The starting design is a nanobody whose CDR3 lies along a strand of its target, a cupin 2 conserved barrel domain-containing protein from Roseobacteraceae.

Target sequence: MALNLIELLTAPDGQPFLDSSDVEFRSSNNDLMGKMARMSEPTSCRHMVFIELPAGFQSTTRVPDCDQIAVVLSGRLRIVATEGAVRSVQAGEVFRLPRAETSSHTLEVVGQETVTIMVVQA

Starting nanobody: DVQLVESGGGLVQPGGSLRLSCAASGRADDLVLFGWFRQAPGKEREFVVAIPPNGSTKDAVSLEGRFTISRDNAKNTVYLQINSLRPEDTAVYYCASSLTVNVRPVDRPRSYDYWGQGTLVTVSS

The predicted pose of the binder on its target:
Amino acid sequence: MALNLIELLTAPDGQPFLDSSDVEFRSSNNDLMGKMARMSEPTSCRHMVFIELPAGFQSTTRVPDCDQIAVVLSGRLRIVATEGAVRSVQAGEVFRLPRAETSSHTLEVVGQETVTIMVVQA
Amino acid sequence: DVQLVESGGGLVQPGGSLRLSCAASGRADDLVLFGWFRQAPGKEREFVVAIPPNGSTKDAVSLEGRFTISRDNAKNTVYLQINSLRPEDTAVYYCASSLTVNVRPVDRPRSYDYWGQGTLVTVSS
Repeated sequence: MALNLIELLTAPDGQPFLDSSDVEFRSSNNDLMGKMARMSEPTSCRHMVFIELPAGFQSTTRVPDCDQIAVVLSGRLRIVATEGAVRSVQAGEVFRLPRAETSSHTLEVVGQETVTIMVVQA
Repeated sequence: DVQLVESGGGLVQPGGSLRLSCAASGRADDLVLFGWFRQAPGKEREFVVAIPPNGSTKDAVSLEGRFTISRDNAKNTVYLQINSLRPEDTAVYYCASSLTVNVRPVDRPRSYDYWGQGTLVTVSS
């Protein structure tokens, strides 16, 4: 089973679309991870924050001011992009919101549980 | 994981009506798109109707509105009401769904990640 990265992308025609791809893992050759560990390419980042979203939460429309990678730690949410694009995200899933005007979106909590997110910003 | 199970197929006479059901389980609460497709023997899988998250149904124009999709979110079930059945409606009917919907046409099988095993509808006198 592969780890999926859900991304809000920009198509060549300029339209937003939600897609996912597998995170690529390779055998580690560095001394820190040993031969049995597998790791992805490292990603630079500057800040990290934890966010709690209560049941019933719906954000206003947001445009990210930086590349953001988020991990849903608990609960379920929806990413609602422009032009009718929607993706459901649950605990354990990872999504990326690039810095771009086409990354305009809202976030909605699904169900009755609080959603907790770790957000890593570049 | 998502599982889709169709039911309600069977033998019907021309001019009759039939209601198919598709029960979703697993991560069913996260499904944002449902569609129905059908495949007659020797033909390619054909789009019938879809219901995206905004509730505005999309149907195949060639079917002249005889096919109606509806959704019961409390039961995680979608339905296909088939009216004025004709012999050419004989096919295996498939329920399909996805955790994602984009602006791309919902009438393409590639827009759907999950598929049921199908239920056979046979129209004969």

Numbering runs sequentially along each chain and follows no antibody scheme. All structures and binding outcomes here are computational estimates, and none has been measured.

In CDR3, Leu99 and Val101 pair backbone to backbone with the target's Ser88 and Val86. Between them, Thr100 touches the target's Leu18 and Arg87, while Asn102 and Val103 reach its Phe17, Leu18 and Glu83. From CDR1, Arg27 and Asp30 form salt bridges with the target's Glu93 and Arg76, and Val32 rests on its Arg78 and Val86. CDR2 meets the same valine through Pro53. Each step mutates the template, the best nanobody so far, and is compared with it.

The first step puts asparagine in place of Leu99, and predicted affinity is much lower. Besides its backbone pairing, the leucine lies against the target's Arg87, whose long aliphatic stem can support a nonpolar neighbour. The variant has no reliable pose, so we can only infer that a short polar side chain suits this spot poorly.

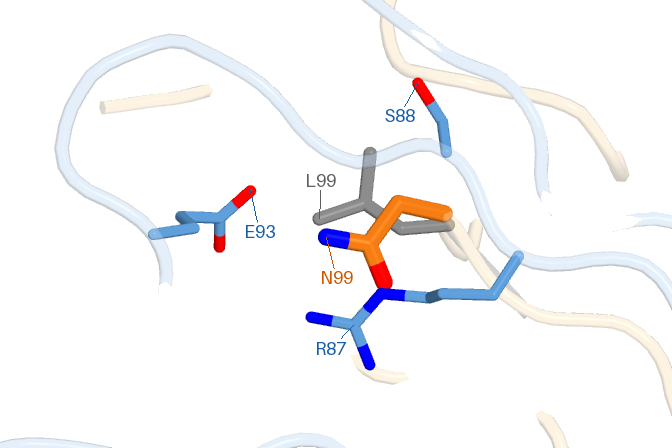
Asparagine in place of Leu99 near the target's Arg87, Ser88 and Glu93, with the old side chain gray, the new one orange and target residues blue. Throughout, dashed lines are the polar contacts of just the one model drawn; the text follows the consensus of the predictions, so the two can differ.

Next come threonine in place of Asp30, isoleucine in place of Pro53 and glycine in place of Leu99. Predicted affinity is far lower, again without a trustworthy pose. The mutations remove the charge facing the target's Arg76, the ring on its Val86 and the side chain on its Arg87, and their effects cannot be separated.

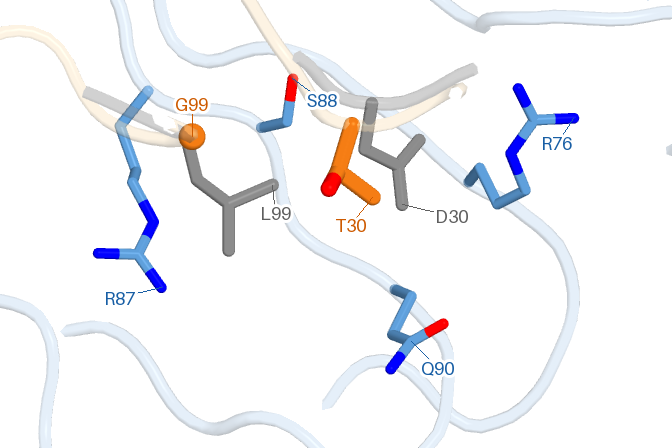
Threonine in place of Asp30 and glycine in place of Leu99, overlaid on the template's pose by the target's Arg76, Arg87, Ser88 and Gln90.

With tyrosine in place of Pro53, predicted affinity is higher. Proline touches only the target's Val86. Tyrosine keeps that contact, also lies against Arg78 and hydrogen bonds to Glu108. A broad ring tipped with a hydroxyl plausibly suits a patch where nonpolar surface borders charged groups. This variant becomes the template.

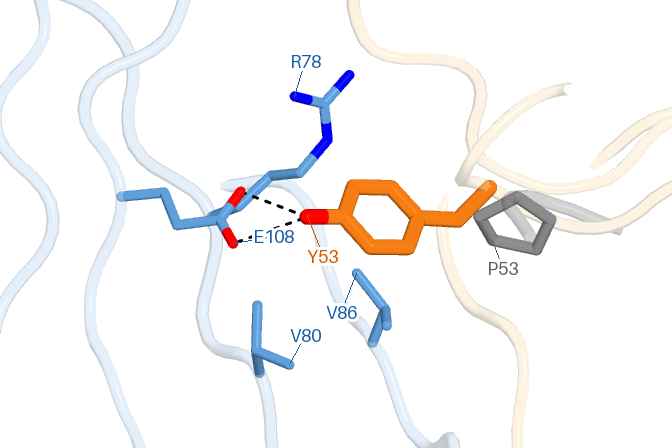
Tyrosine in place of Pro53, with the target's Arg78, Val80, Val86 and Glu108.

Asparagine in place of Asp30 gives a much lower predicted affinity. The aspartate has its salt bridge to the target's Arg76, and also touches Ser88 with a backbone hydrogen bond. Lost charge is one suspect, but the amide also changes the hydrogen bonding on offer, and with no dependable pose the cause stays open.

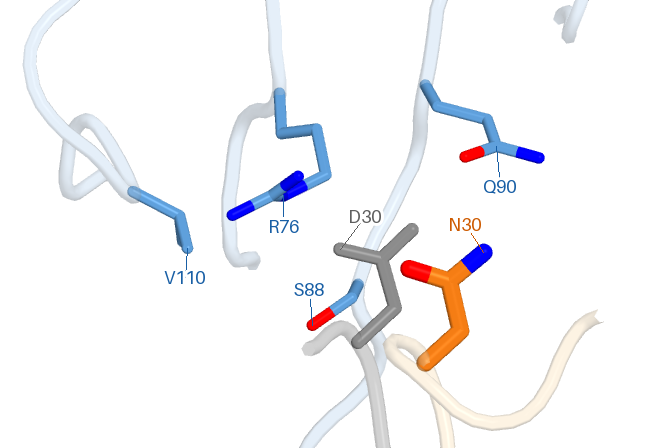
Asparagine in place of Asp30, beside the target's Arg76, Ser88, Gln90 and Val110.

The following step tries tyrosine in place of Leu31, and predicted affinity is far lower. This leucine makes no lasting contact with the target, and the variant finds no convincing pose, so contacts offer no explanation. The larger ring may disturb how CDR1 folds.

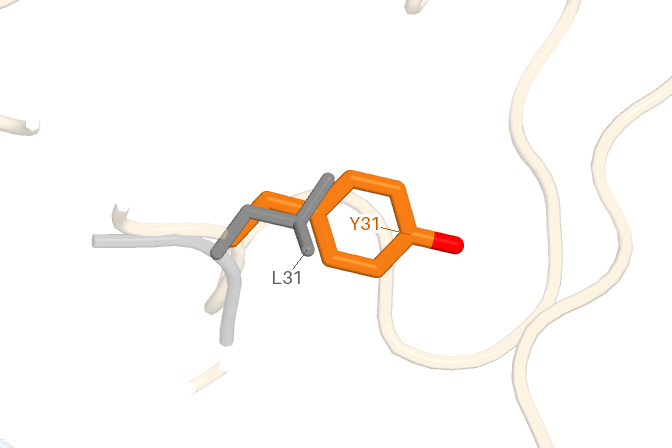
Tyrosine in place of Leu31, with no target residue close enough to draw.

For phenylalanine in place of Val101, predicted affinity is about the same. Both residues pair with the backbone of the target's Val86 and pack against it. The ring additionally reaches Gly84, and the nanobody's Asp29 gains a backbone hydrogen bond to the target's Arg78. The extra contacts bring no evident benefit, so valine stays.

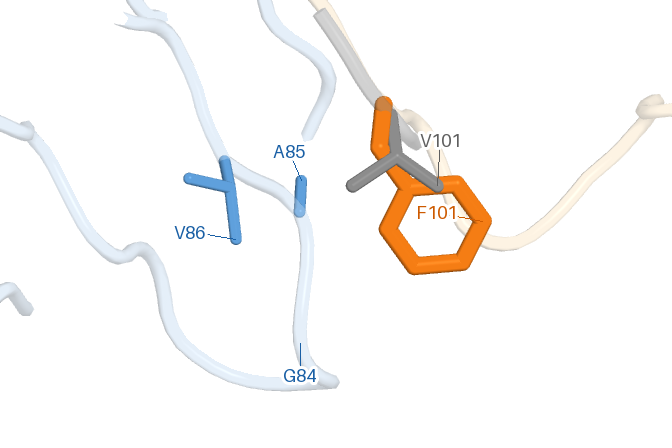
Phenylalanine in place of Val101, alongside the target's Gly84, Ala85 and Val86.

Aspartate in place of Leu99, leucine in place of Val103 and tyrosine in place of Asp107 arrive together, and predicted affinity is much lower. In the template, Val103 touches the target's Glu83, while Asp107 has no regular partner on the target. No credible pose emerges. Losing Leu99 fits the earlier results, though either other mutation could contribute.

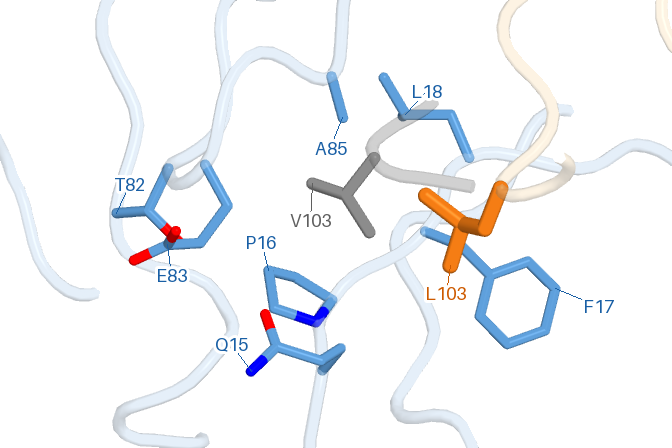
Leucine in place of Val103, overlaid on the template's pose near the target's Phe17, Leu18, Glu83 and Ala85.

Given glutamine in place of Asn102, predicted affinity is far lower. Both amides sit against the target's Phe17 and Leu18 and hydrogen bond to the Leu18 backbone, so the contacts do not account for the loss. Perhaps the longer side chain holds the same arrangement only with strain.

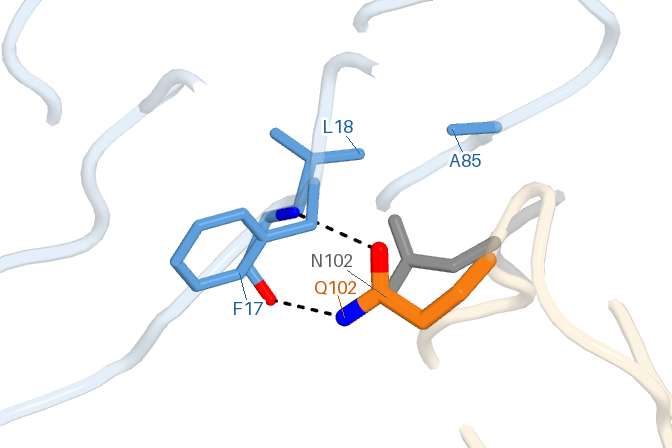
Glutamine in place of Asn102, with the target's Phe17, Leu18 and Ala85.

Isoleucine in place of Leu99 leaves predicted affinity lower. It preserves the packing on the target's Arg87 and the pairing with Ser88, and the nanobody's Arg27 even loses an awkward closeness to Arg87. The penalty is milder than with asparagine, suggesting that nonpolar character helps here but leucine's particular shape matters too.

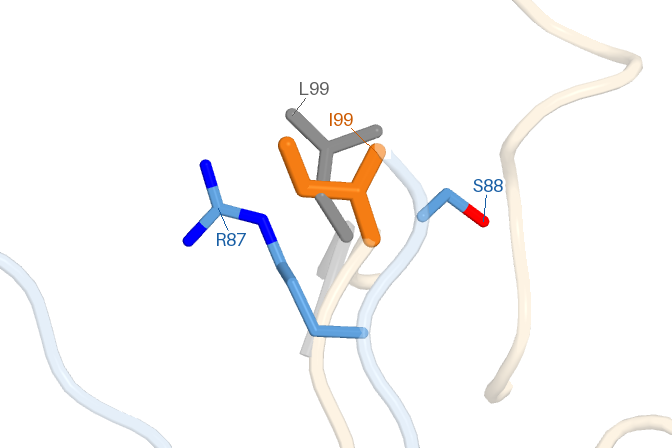
Isoleucine in place of Leu99, next to the target's Arg87 and Ser88.

Now the step combines serine in place of Asp30, methionine in place of Pro52 and arginine in place of Pro105. Predicted affinity is higher. Ser30 gives up the salt bridge to the target's Arg76 and the packing on Ser88, but keeps the backbone hydrogen bond. Met52, like the proline, stays off the target, whereas Arg105 newly meets its Phe17.

Elsewhere, the nanobody's Arg27 hydrogen bonds to the target's Gln90, and Val103 trades contact with Glu83 for backbone pairing with Gly84. No single mutation can take the credit, but position 30 evidently need not be charged in this setting. All three enter the template.

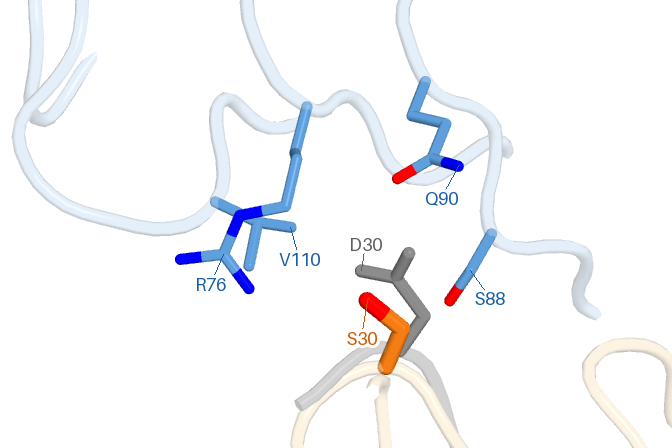
Serine in place of Asp30, by the target's Arg76, Ser88, Gln90 and Val110.

With tyrosine in place of Phe34, predicted affinity is essentially unchanged. Neither ring keeps contact with the target, so the added hydroxyl has no apparent partner there. The template retains phenylalanine.

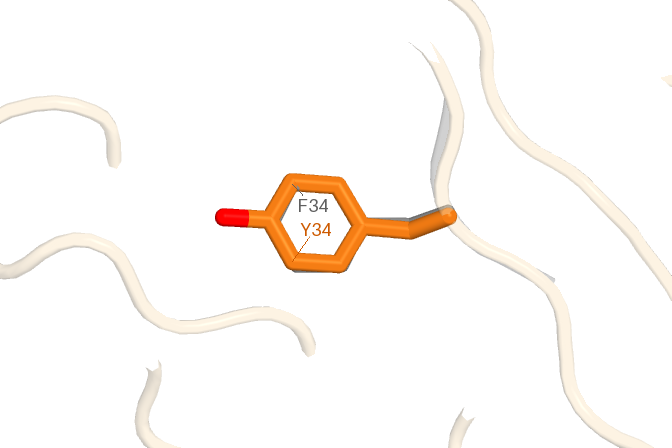
Tyrosine in place of Phe34, with no target residue near enough to show.

Tryptophan in place of Asn102 results in lower predicted affinity. The indole touches the target's Leu18 and Asp19, but loses Phe17 and the hydrogen bond to the Leu18 backbone. The nanobody also loses its Arg27 salt bridge, its Leu99 packing on the target's Arg87 and its Val103 pairing, although Asp29 and Tyr53 gain hydrogen bonds. Since glutamine also fares poorly, this position seems to prefer asparagine's compact size.

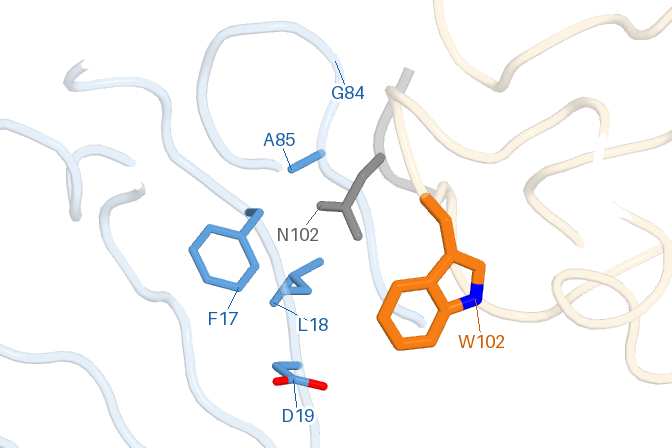
Tryptophan in place of Asn102, among the target's Phe17, Leu18, Asp19, Gly84 and Ala85.

When the mutation is tryptophan in place of Thr100, predicted affinity is much lower. Threonine nestles against the target's Leu18 and Arg87 and hydrogen bonds to the arginine. Tryptophan retains only the packing on Arg87, and neighbouring Leu99 loses its own contact with that residue. The indole is probably too bulky for a site that fits a small polar side chain.

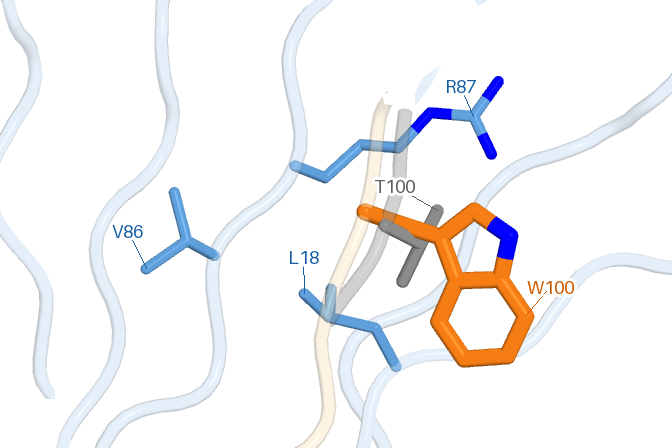
Tryptophan in place of Thr100, with the target's Leu18, Val86 and Arg87.

Glycine in place of Ser98 yields higher predicted affinity. Neither residue holds a contact with the target, yet the interface shifts. The nanobody's Asp29 gains a backbone hydrogen bond to the target's Arg78 and packs on Val110, while Ser30 hydrogen bonds to Arg76. In exchange, Arg27 gives up its Glu93 salt bridge and Gln90 packing, and Leu99 comes off Arg87. Glycine's small size and flexibility may let the loops settle more comfortably. It joins the template.

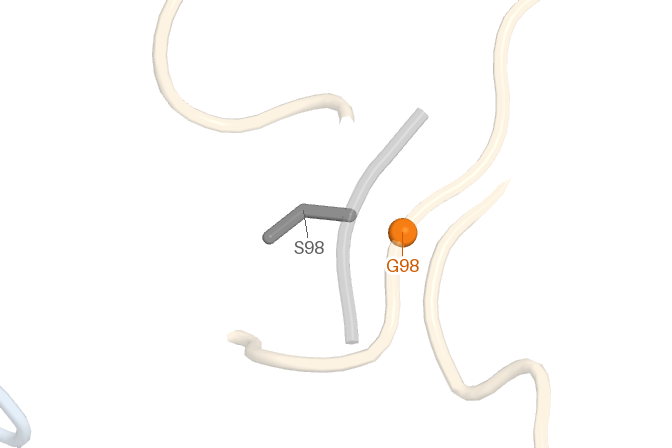
Glycine in place of Ser98, with no target residue within drawing range.

After a switch to glutamate in place of Arg105, predicted affinity is about level. The arginine's contact with the target's Phe17 disappears and nothing replaces it. That contact therefore appears to contribute little in this template, which keeps the arginine.

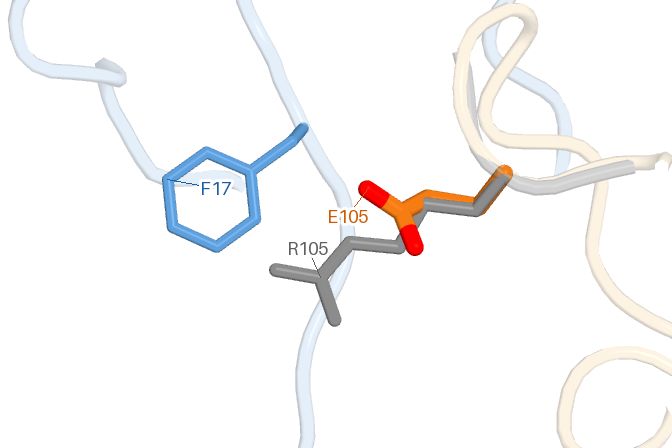
Glutamate in place of Arg105, near the target's Phe17.

Another step brings tyrosine in place of Ser30, isoleucine in place of Tyr53 and glutamate in place of Leu99, and predicted affinity is far lower. Tyr30 spreads over the target's Arg76, Ser88 and Gln90 and hydrogen bonds to Glu93, but the hydrogen bond to Arg76 goes, as does Asp29's contact with the target's Val110. Ile53 keeps the packing on the target's Arg78 and Val86 but cannot hydrogen bond to Arg78 or Glu108. Glu99 gains a salt bridge with the target's Arg87 while approaching the like charge of Glu93. Any of these trades could be costly.

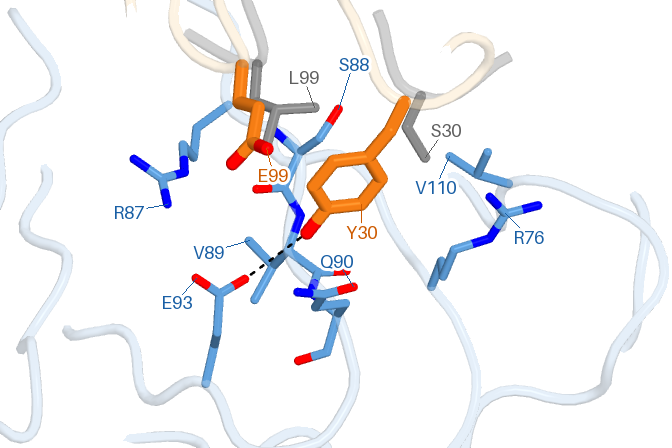
Tyrosine in place of Ser30 and glutamate in place of Leu99, with target residues including Arg76, Arg87, Ser88, Gln90 and Glu93.

Tyrosine in place of Phe34 is then tried on the template carrying Gly98, and predicted affinity is much the same. Both residues again stay away from the target, and the mutation is not carried forward.

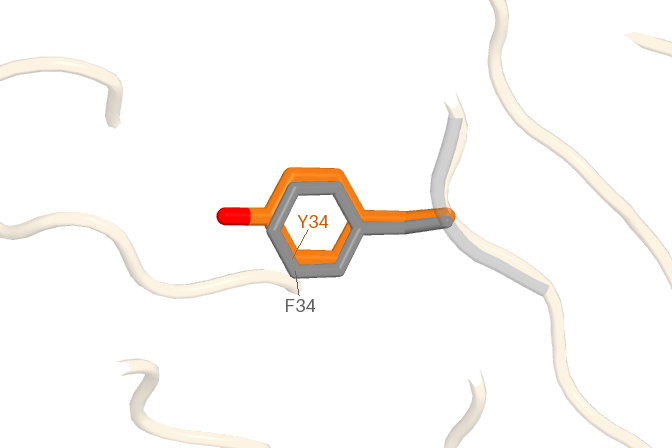
Tyrosine in place of Phe34, with no target residue close enough to appear.

The best design overall carries Ser30, Met52, Tyr53, Gly98 and Arg105, and its predicted affinity is far higher than the starting nanobody's. Its confidently modelled interface also includes salt bridges from Asp29 to the target's Arg76 and from Arg104 to the target's Asp13.

Final nanobody: DVQLVESGGGLVQPGGSLRLSCAASGRADSLVLFGWFRQAPGKEREFVVAIMYNGSTKDAVSLEGRFTISRDNAKNTVYLQINSLRPEDTAVYYCASGLTVNVRRVDRPRSYDYWGQGTLVTVSS

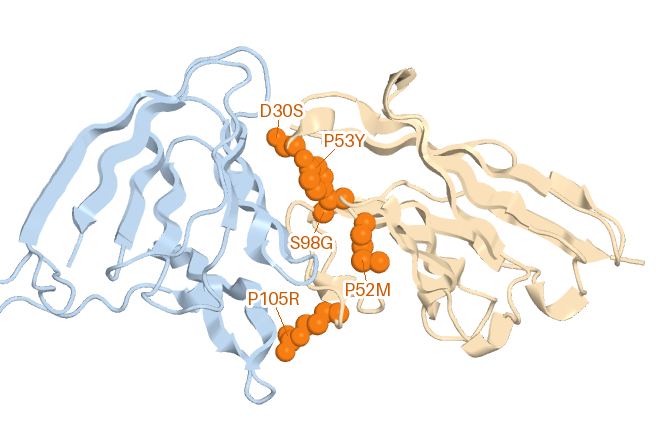
The whole final complex, with the target pale blue, the nanobody pale orange and the side chains that differ from the start as orange spheres.

The predictions favor a binder whose CDR3 pairs with the target's strand at Val86 and Ser88. Along that stretch they prefer leucine at 99, a small hydrogen-bonding threonine at 100 and a compact asparagine at 102 facing the target's Phe17 and Leu18. Position 101 accepts valine or phenylalanine. Tyrosine at 53 supplies both packing and hydrogen bonds around the target's Arg78, Val86 and Glu108. Glycine at 98 appears to help indirectly, with Asp29 and Ser30 engaging the target's Arg76, though serine's benefit is never tested alone.

The same predictions argue against polar or acidic residues at 99, larger side chains at 100 and 102, asparagine at 30 and tyrosine at 31. The substitutions tried alone at 34 and 105 make little difference, and added contacts do not by themselves promise higher predicted affinity.